The target is the 2Fe-2S ferredoxin-type domain of Na(+)-translocating NADH-quinone reductase subunit F from Chlamydia felis.

Target sequence: CKLKINNDDSLTKTVDSGHSLLSSLLDSGIPIPSPCGGKATCKQCKVKIVKGADQPLETDRATFSKRQLEQGWRLSCQTKVQHDMNLEIEERY

Starting minibinder: SPMVEIVINKMEMAEDPLDGIDVLEDAADDPAASAANAATYRRTAELLKTNPEKLEFARRIIAALR

Co-folded model of the target and the binder:
């Protein structure tokens, strides 16, 4: 699966399907905060999936407004990579 | 209450006043909300509609329900 980041082909990452989006981004060298370790309790692993966002999970619906869900906001630790996605990630180290 | 904590968290996650208004109007219509809390959610949503720069003040109003 390909993760296109910030509409920048040079930032596109090729990752295996079936793992969490959080772990796939971290393994690709993209730092995403996860102080709870991916348990969906700290909500800091948020990413914006501008293309290819799946239906929100209950953890997403408990975190984001309906407007944010429509814009593609998801918790990356709860999101499984199953297909190509386009992401917007504002923070870099 | 558990609902109030969810509303507080969603207000913290809101990045612009439209997100905040969406959270508050949805919470006001939720049958789990007490009548007093629903009135506060509605009043605060109207505040944000007329004062979009006051998102942080709206967060403080909602946090006070804790």
């Amino acid at each position: 699966c390909k993760l296109k980041i910030n509409n920048d082909d040079s930032l596109t990452k090729t990752v295996d399907s079936g793992h969490s989006l959080l772990s796939s981004l971290l393994d690709s060298g993209i730092p995403i905060p996860s102080p709870c370790g991916g348990k969906a309790t700290c909500k800091q692993c948020k990413v914006k999936i501008v293309k290819g966002a799946d239906q929100p999970l209950e953890t997403d619906r408990a975190t984001f407004s309906k407007r944010q869900l429509e814009q593609g906001w998801r918790l990356s630790c709860q999101t499984k990579v199953q297909h190509d996605m386009n992401l917007e990630i504002e923070e870099r180290y | 209450s558990p609902m109030v904590e969810i509303v507080i968290n969603k207000m913290e996650m809101a990045e612009d006043p439209l997100d905040g208004i969406d959270v508050l109007e949805d919470a006001a219509d939720d049958p789990a909300a007490s009548a007093a809390n629903a009135a506060t959610y509605r009043r605060t949503a109207e505040l944000l509609k007329t004062n979009p720069e006051k998102l942080e003040f709206a967060r403080r109003i909602i946090a006070a329900l804790r």

Every structure and binding effect described here is a computational prediction, not a measurement.

## Candidate 1

Phenylalanine in place of the binder's Glu15 is predicted to be harmful. This loop glutamate forms a salt bridge with target Lys46, though it also lies near the like-charged target Glu90. Phenylalanine removes both interactions and adds a bulky ring, which may suit this polar patch poorly. The complex cannot be modelled reliably.

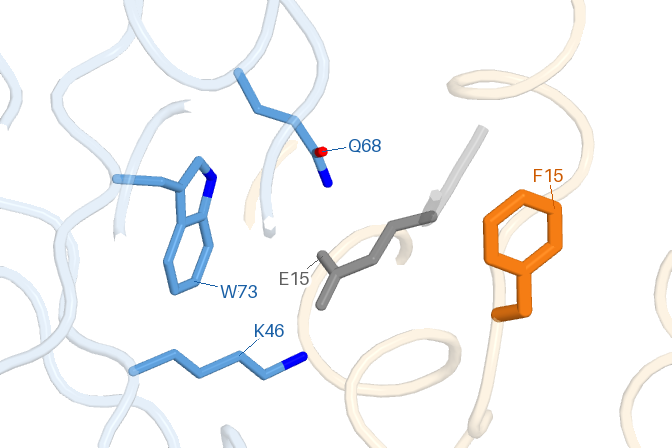
Phe15 overlaid on the earlier pose near target Lys46, Gln68 and Trp73, with the old side chain gray, the new orange and target residues blue. In every panel, a dashed line is a polar contact in that particular model; the text follows the consensus of the predictions, so the two can differ.

## Candidate 2

Glutamine for Asn9, isoleucine for Met13 and alanine for Val23 are together predicted to be harmful. In the binder's first helix, Asn9 grazes target Thr63, while Met13 nestles against target Lys43, Lys46 and Thr63. Val23, in the second helix, rests on target Ser65. Branched isoleucine may lack methionine's flexible reach, but no dependable pose emerges to separate the effects.

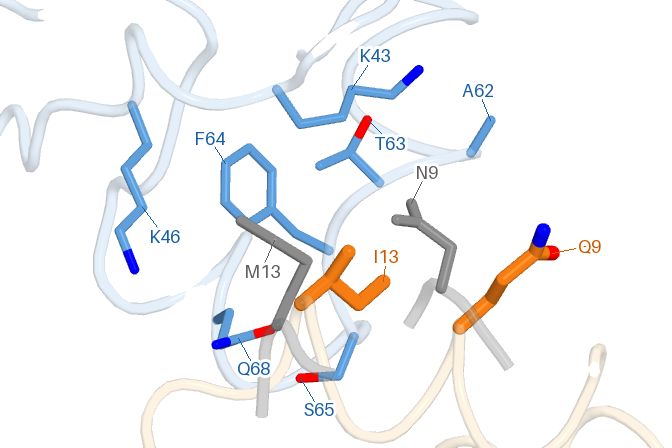
Ile13 and Gln9 overlaid on the earlier pose, near target Lys43, Lys46 and Thr63.

## Candidate 3

Alanine in place of Asn9 is predicted to be harmful on its own, and leaves the binder's placement uncertain. Asparagine's light touch on target Thr63 hardly explains this.

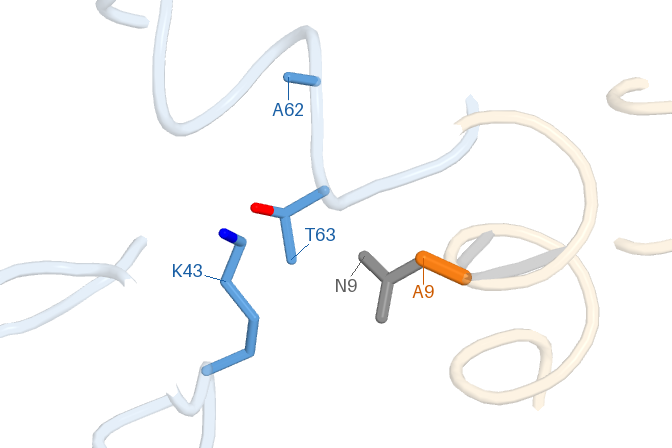
Ala9 overlaid on the earlier pose, with target Lys43, Ala62 and Thr63.

## Candidate 4

This candidate has methionine for Ile6, glutamine for Lys10 and aspartate for Leu18, a set predicted to be harmful. Ile6 brushes target Ala62, Lys10 lies against it and hydrogen-bonds to the backbone of target Arg61, and Leu18 leans on target Arg67. Aspartate complements arginine's charge but offers little nonpolar surface, one possible reason no convincing complex forms.

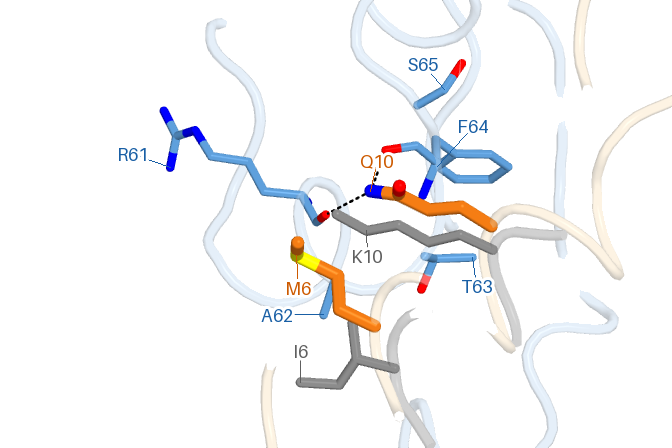
Gln10 and Met6 beside target residues Arg61 to Ser65.

## Candidate 5

With asparagine for Asp16 and glutamine for both Leu18 and Asp19, the change is predicted to be harmful. Both aspartates form salt bridges with target Arg67, which Leu18 also contacts. Neutral amides cannot replace that charge pairing, which plausibly explains why the pose becomes unreliable.

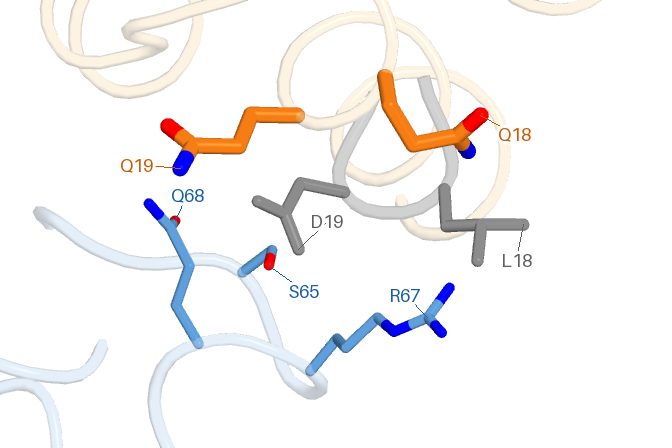
Gln19 and Gln18 with target Ser65, Arg67 and Gln68.

## Candidate 6

Glutamate in place of Asp16, with alanine in place of Val23, is predicted to be helpful. The loop's salt bridge to target Arg67 fades to a light contact, as does position 23's packing against target Ser65. Meanwhile, binder Lys10 gains contact with target Phe64. The binder may settle a little differently, though neither mutation can be credited alone. Both carry forward in the best design so far.

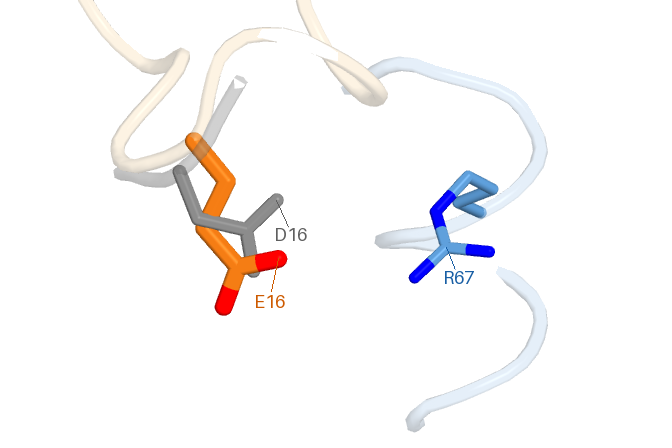
Glu16 beside target Arg67.

## Candidate 7

Asparagine for Glu15 and lysine for Ala32 are predicted to be very harmful as a pair. Asparagine gives up the salt bridge to target Lys46, while Ala32 sits in a loop with no lasting target contact. Without a trustworthy pose, the cause stays open.

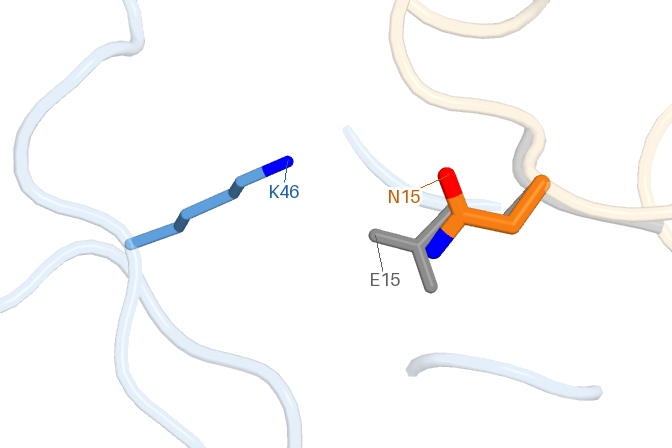
Asn15 overlaid on the earlier pose, beside target Lys46.

## Candidate 8

Tyrosine for Glu12, again with asparagine for Glu15, is predicted to be very harmful and yields no well-defined complex. Glu12, in the first helix, has no persistent contact to lose. The pair removes negative charge, including the partner of target Lys46, which may matter against this basic surface.

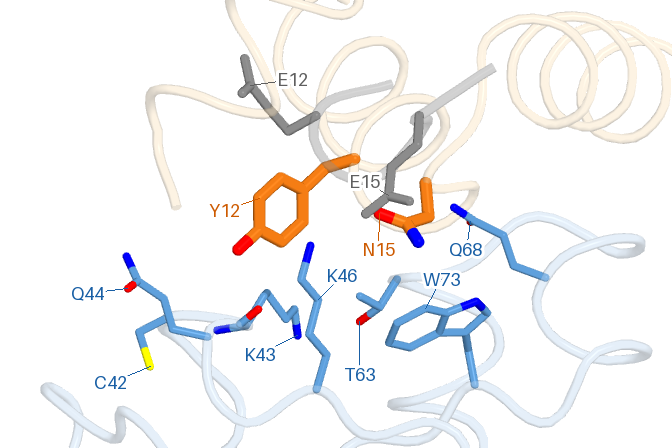
Asn15 and Tyr12 overlaid on the earlier pose, near target Lys43, Lys46 and Trp73.

## Candidate 9

Threonine in place of Asn9 is predicted to be very harmful. In the best design so far, this asparagine only skims target Lys43, Ala62 and Thr63. Such faint contacts do not account for the loss of a reliable pose.

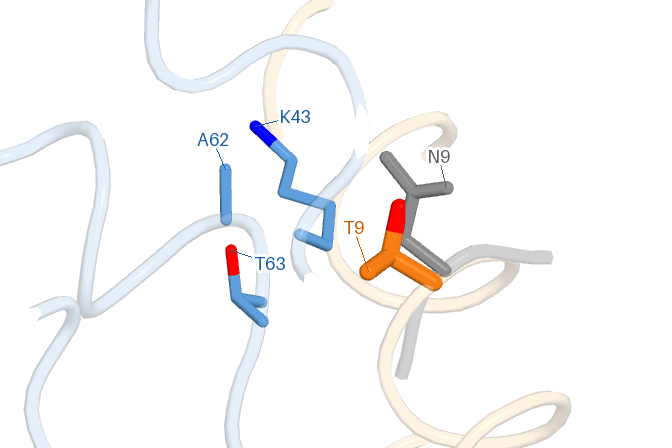
Thr9 overlaid on the earlier pose, with target Lys43, Ala62 and Thr63.

## Candidate 10

Combining tyrosine for Lys10, threonine for Met13 and glutamine for Asp26 is predicted to be very harmful. Lys10 hydrogen-bonds to the backbone of target Arg61, Met13 spans target Lys43, Lys46, Thr63 and Phe64, and Asp26 pairs with target Lys66. Threonine is probably too short to cover that patch, and glutamine lacks the charge. No firm pose shows which loss dominates.

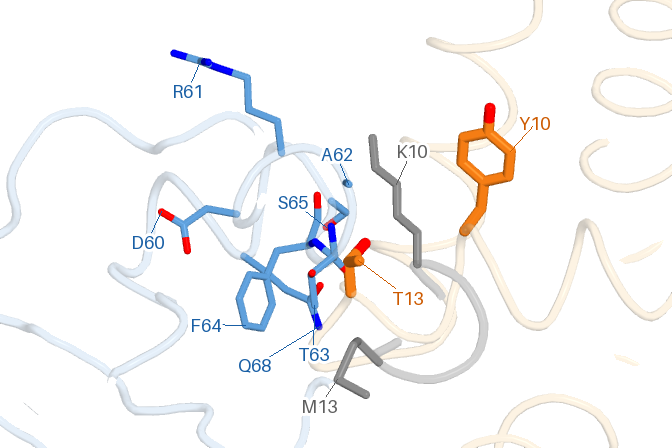
Tyr10 and Thr13 overlaid on the earlier pose, near target Arg61, Thr63 and Phe64.

## Candidate 11

Threonine for Asn9, asparagine for Glu15 and isoleucine for Thr40 are together predicted to be very helpful. Thr9 sits snugly against target Lys43 and Thr63, which asparagine only skimmed. Asn15 trades the salt bridge for glancing contacts with target Lys46, Gln68 and Trp73. Position 40, in the third helix, stays off the interface.

Thr9 alone and Asn15 in other pairings were predicted to be very harmful, so the benefit appears to depend on context, and the bridge to Lys46 is evidently dispensable here. All three mutations join the best design so far.

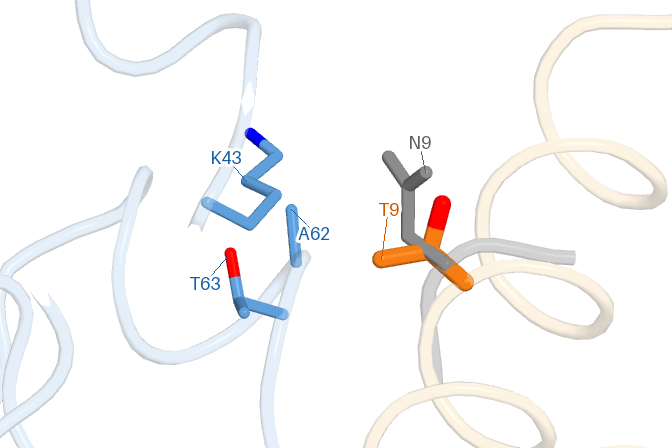
Thr9 with target Lys43, Ala62 and Thr63.

## Candidate 12

Proline for Asp22, lysine for Ala23 and tyrosine for Asp26, all in the second helix, are predicted to be very harmful. Asp22 hydrogen-bonds to the backbone of target Lys66 and Arg67, Ala23 grazes target Ser65, and Asp26 forms a salt bridge with Lys66. Proline cannot make those hydrogen bonds and tends to kink helices, while the other changes make this face more positive. Any of these could explain the uncertain pose.

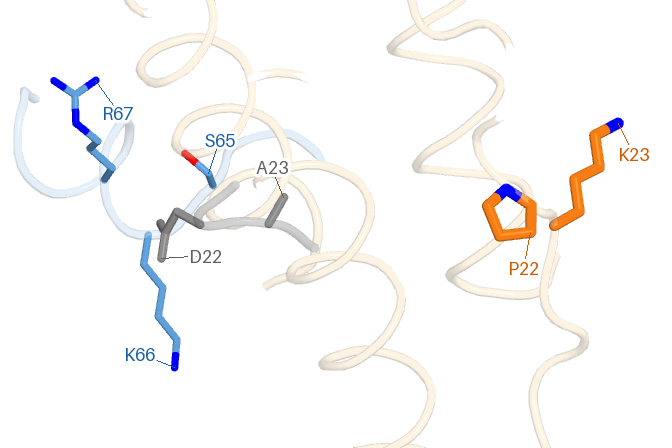
Pro22 and Lys23 overlaid on the earlier pose, with target Ser65, Lys66 and Arg67.

## Candidate 13

Tyrosine in place of Met13 is predicted to be harmful. It keeps methionine's packing and the backbone hydrogen bond to target Gln68, reaches target Leu75, and hydrogen-bonds to the backbone of target Cys42. Binder Asn15 also gains a hydrogen bond to target Lys46. These added contacts do not explain the outcome, though the rigid ring may fit less comfortably than methionine.

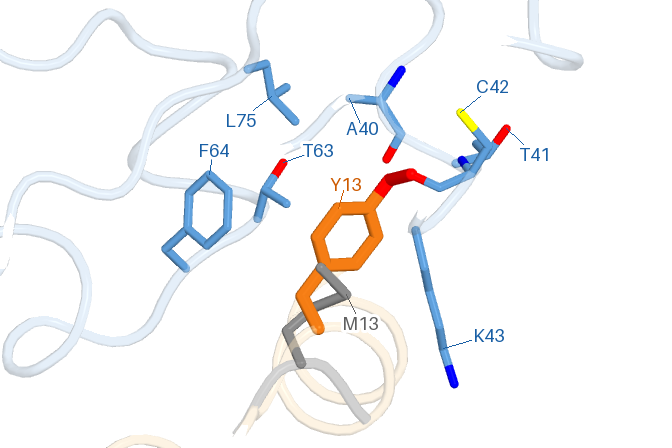
Tyr13 near target Cys42, Lys43, Thr63, Phe64 and Leu75.

## Candidate 14

Lysine for Asp19 with tyrosine for Asp22 is predicted to be very harmful, and no credible pose results. Asp19 pairs with target Arg67 and rests against target Gln68, so lysine likely turns attraction into repulsion. Tyrosine replaces the compact carboxylate that holds the backbone of target Lys66 and Arg67.

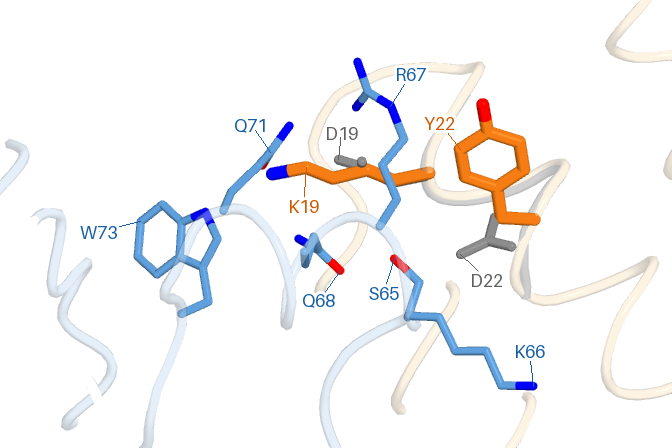
Tyr22 and Lys19 overlaid on the earlier pose, near target residues Ser65 to Gln68.

## Candidate 15

Restoring asparagine in place of Thr9, with aspartate in place of Asn15, is predicted to be very harmful. Position 9 slips from close packing on target Lys43 and Thr63 to brushing target Ala62 and Thr63. Asp15 forms a salt bridge with target Lys46, and binder Asp19 gains a hydrogen bond to target Gln68, but these do not compensate. This supports Thr9 and Asn15 as a pair without isolating either.

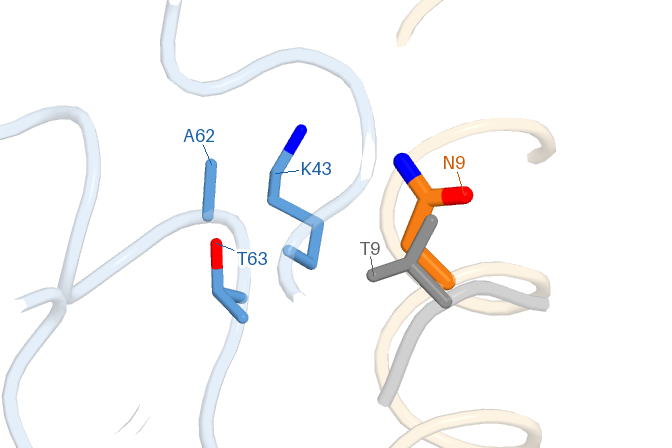
Asn9 with target Lys43, Ala62 and Thr63.

## Candidate 16

Valine for Ile6 and lysine for Leu18 are predicted to be harmful. Both keep their positions' contacts, with target Ala62 and Arg67 respectively, but binder Glu16 no longer lies against Arg67. A positive charge beside that arginine may be unwelcome, though the smaller valine could also contribute.

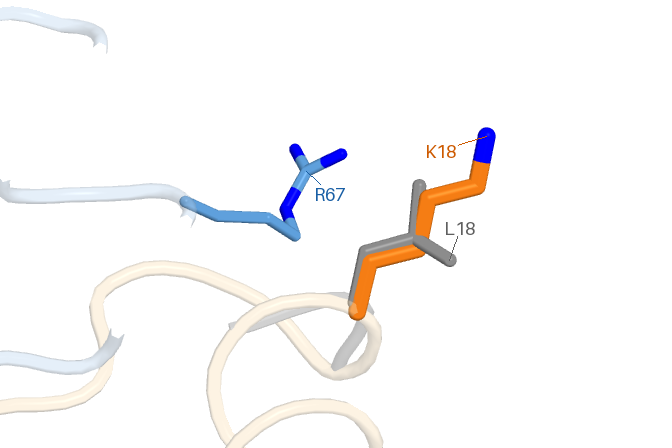
Lys18 beside target Arg67.

## Candidate 17

Asparagine in place of Asp29 is predicted to be helpful, and it is kept. Neither residue at this second-helix position makes lasting contact with the target, so the contacts offer no explanation. Removing a charge from an acidic helix might ease repulsion within the binder.

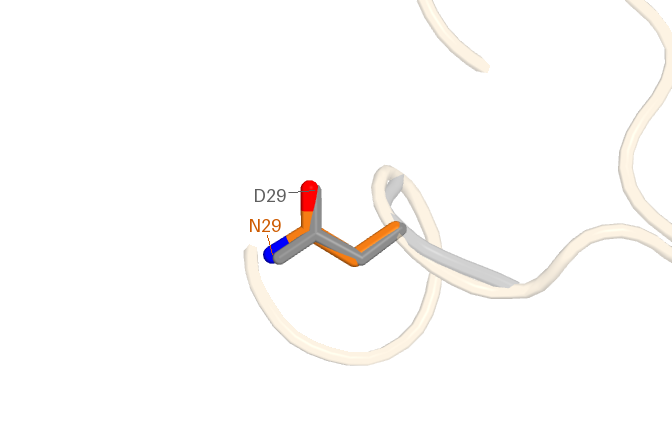
Asn29, with no target residue close enough to be drawn.

## The best design

Candidate 17 is the best overall, carrying Thr9, Asn15, Glu16, Ala23, Asn29 and Ile40. Its interface is modelled with confidence, and it is predicted to bind far better than the starting design.

Final sequence: SPMVEIVITKMEMANEPLDGIDALEDAANDPAASAANAAIYRRTAELLKTNPEKLEFARRIIAALR

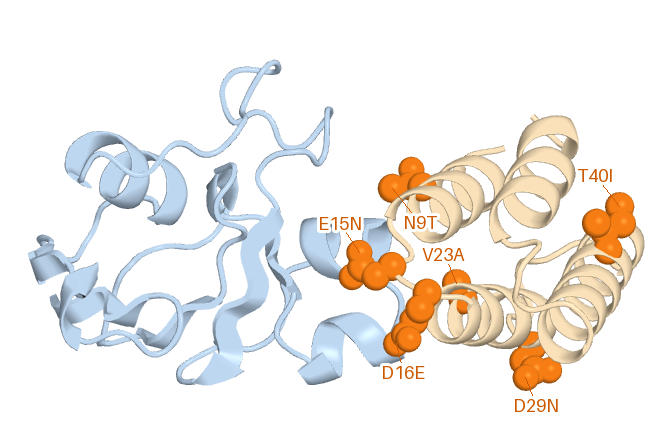
The final complex, with the target pale blue, the binder pale orange and side chains that differ from the start as orange spheres.

## What this target wants

The predictions favor close packing from the binder's first helix. Ile6 meets target Ala62, and Lys10 reaches the backbone of target Arg61 while lying against Ala62 and Phe64. Flexible Met13 covers target Lys43, Lys46, Thr63 and Phe64. Small, branched Thr9 is favored alongside neutral Asn15 and Ile40, but not alone.

From the loop and second helix, the predictions favor acids facing the target's Lys66 and Arg67. In the final model, Glu16 and Asp19 form salt bridges with Arg67, Asp26 pairs with Lys66, and Asp22 holds the backbone of both. Leu18 adds nonpolar contact with Arg67. Much of this evidence comes from combined mutations, so individual contributions remain uncertain.

The predictions argue against neutralizing or reversing those acids, placing lysine near target Arg67, putting proline at binder position 22, or introducing aromatic rings at positions 13 and 15. An extra contact or salt bridge does not by itself make a better design.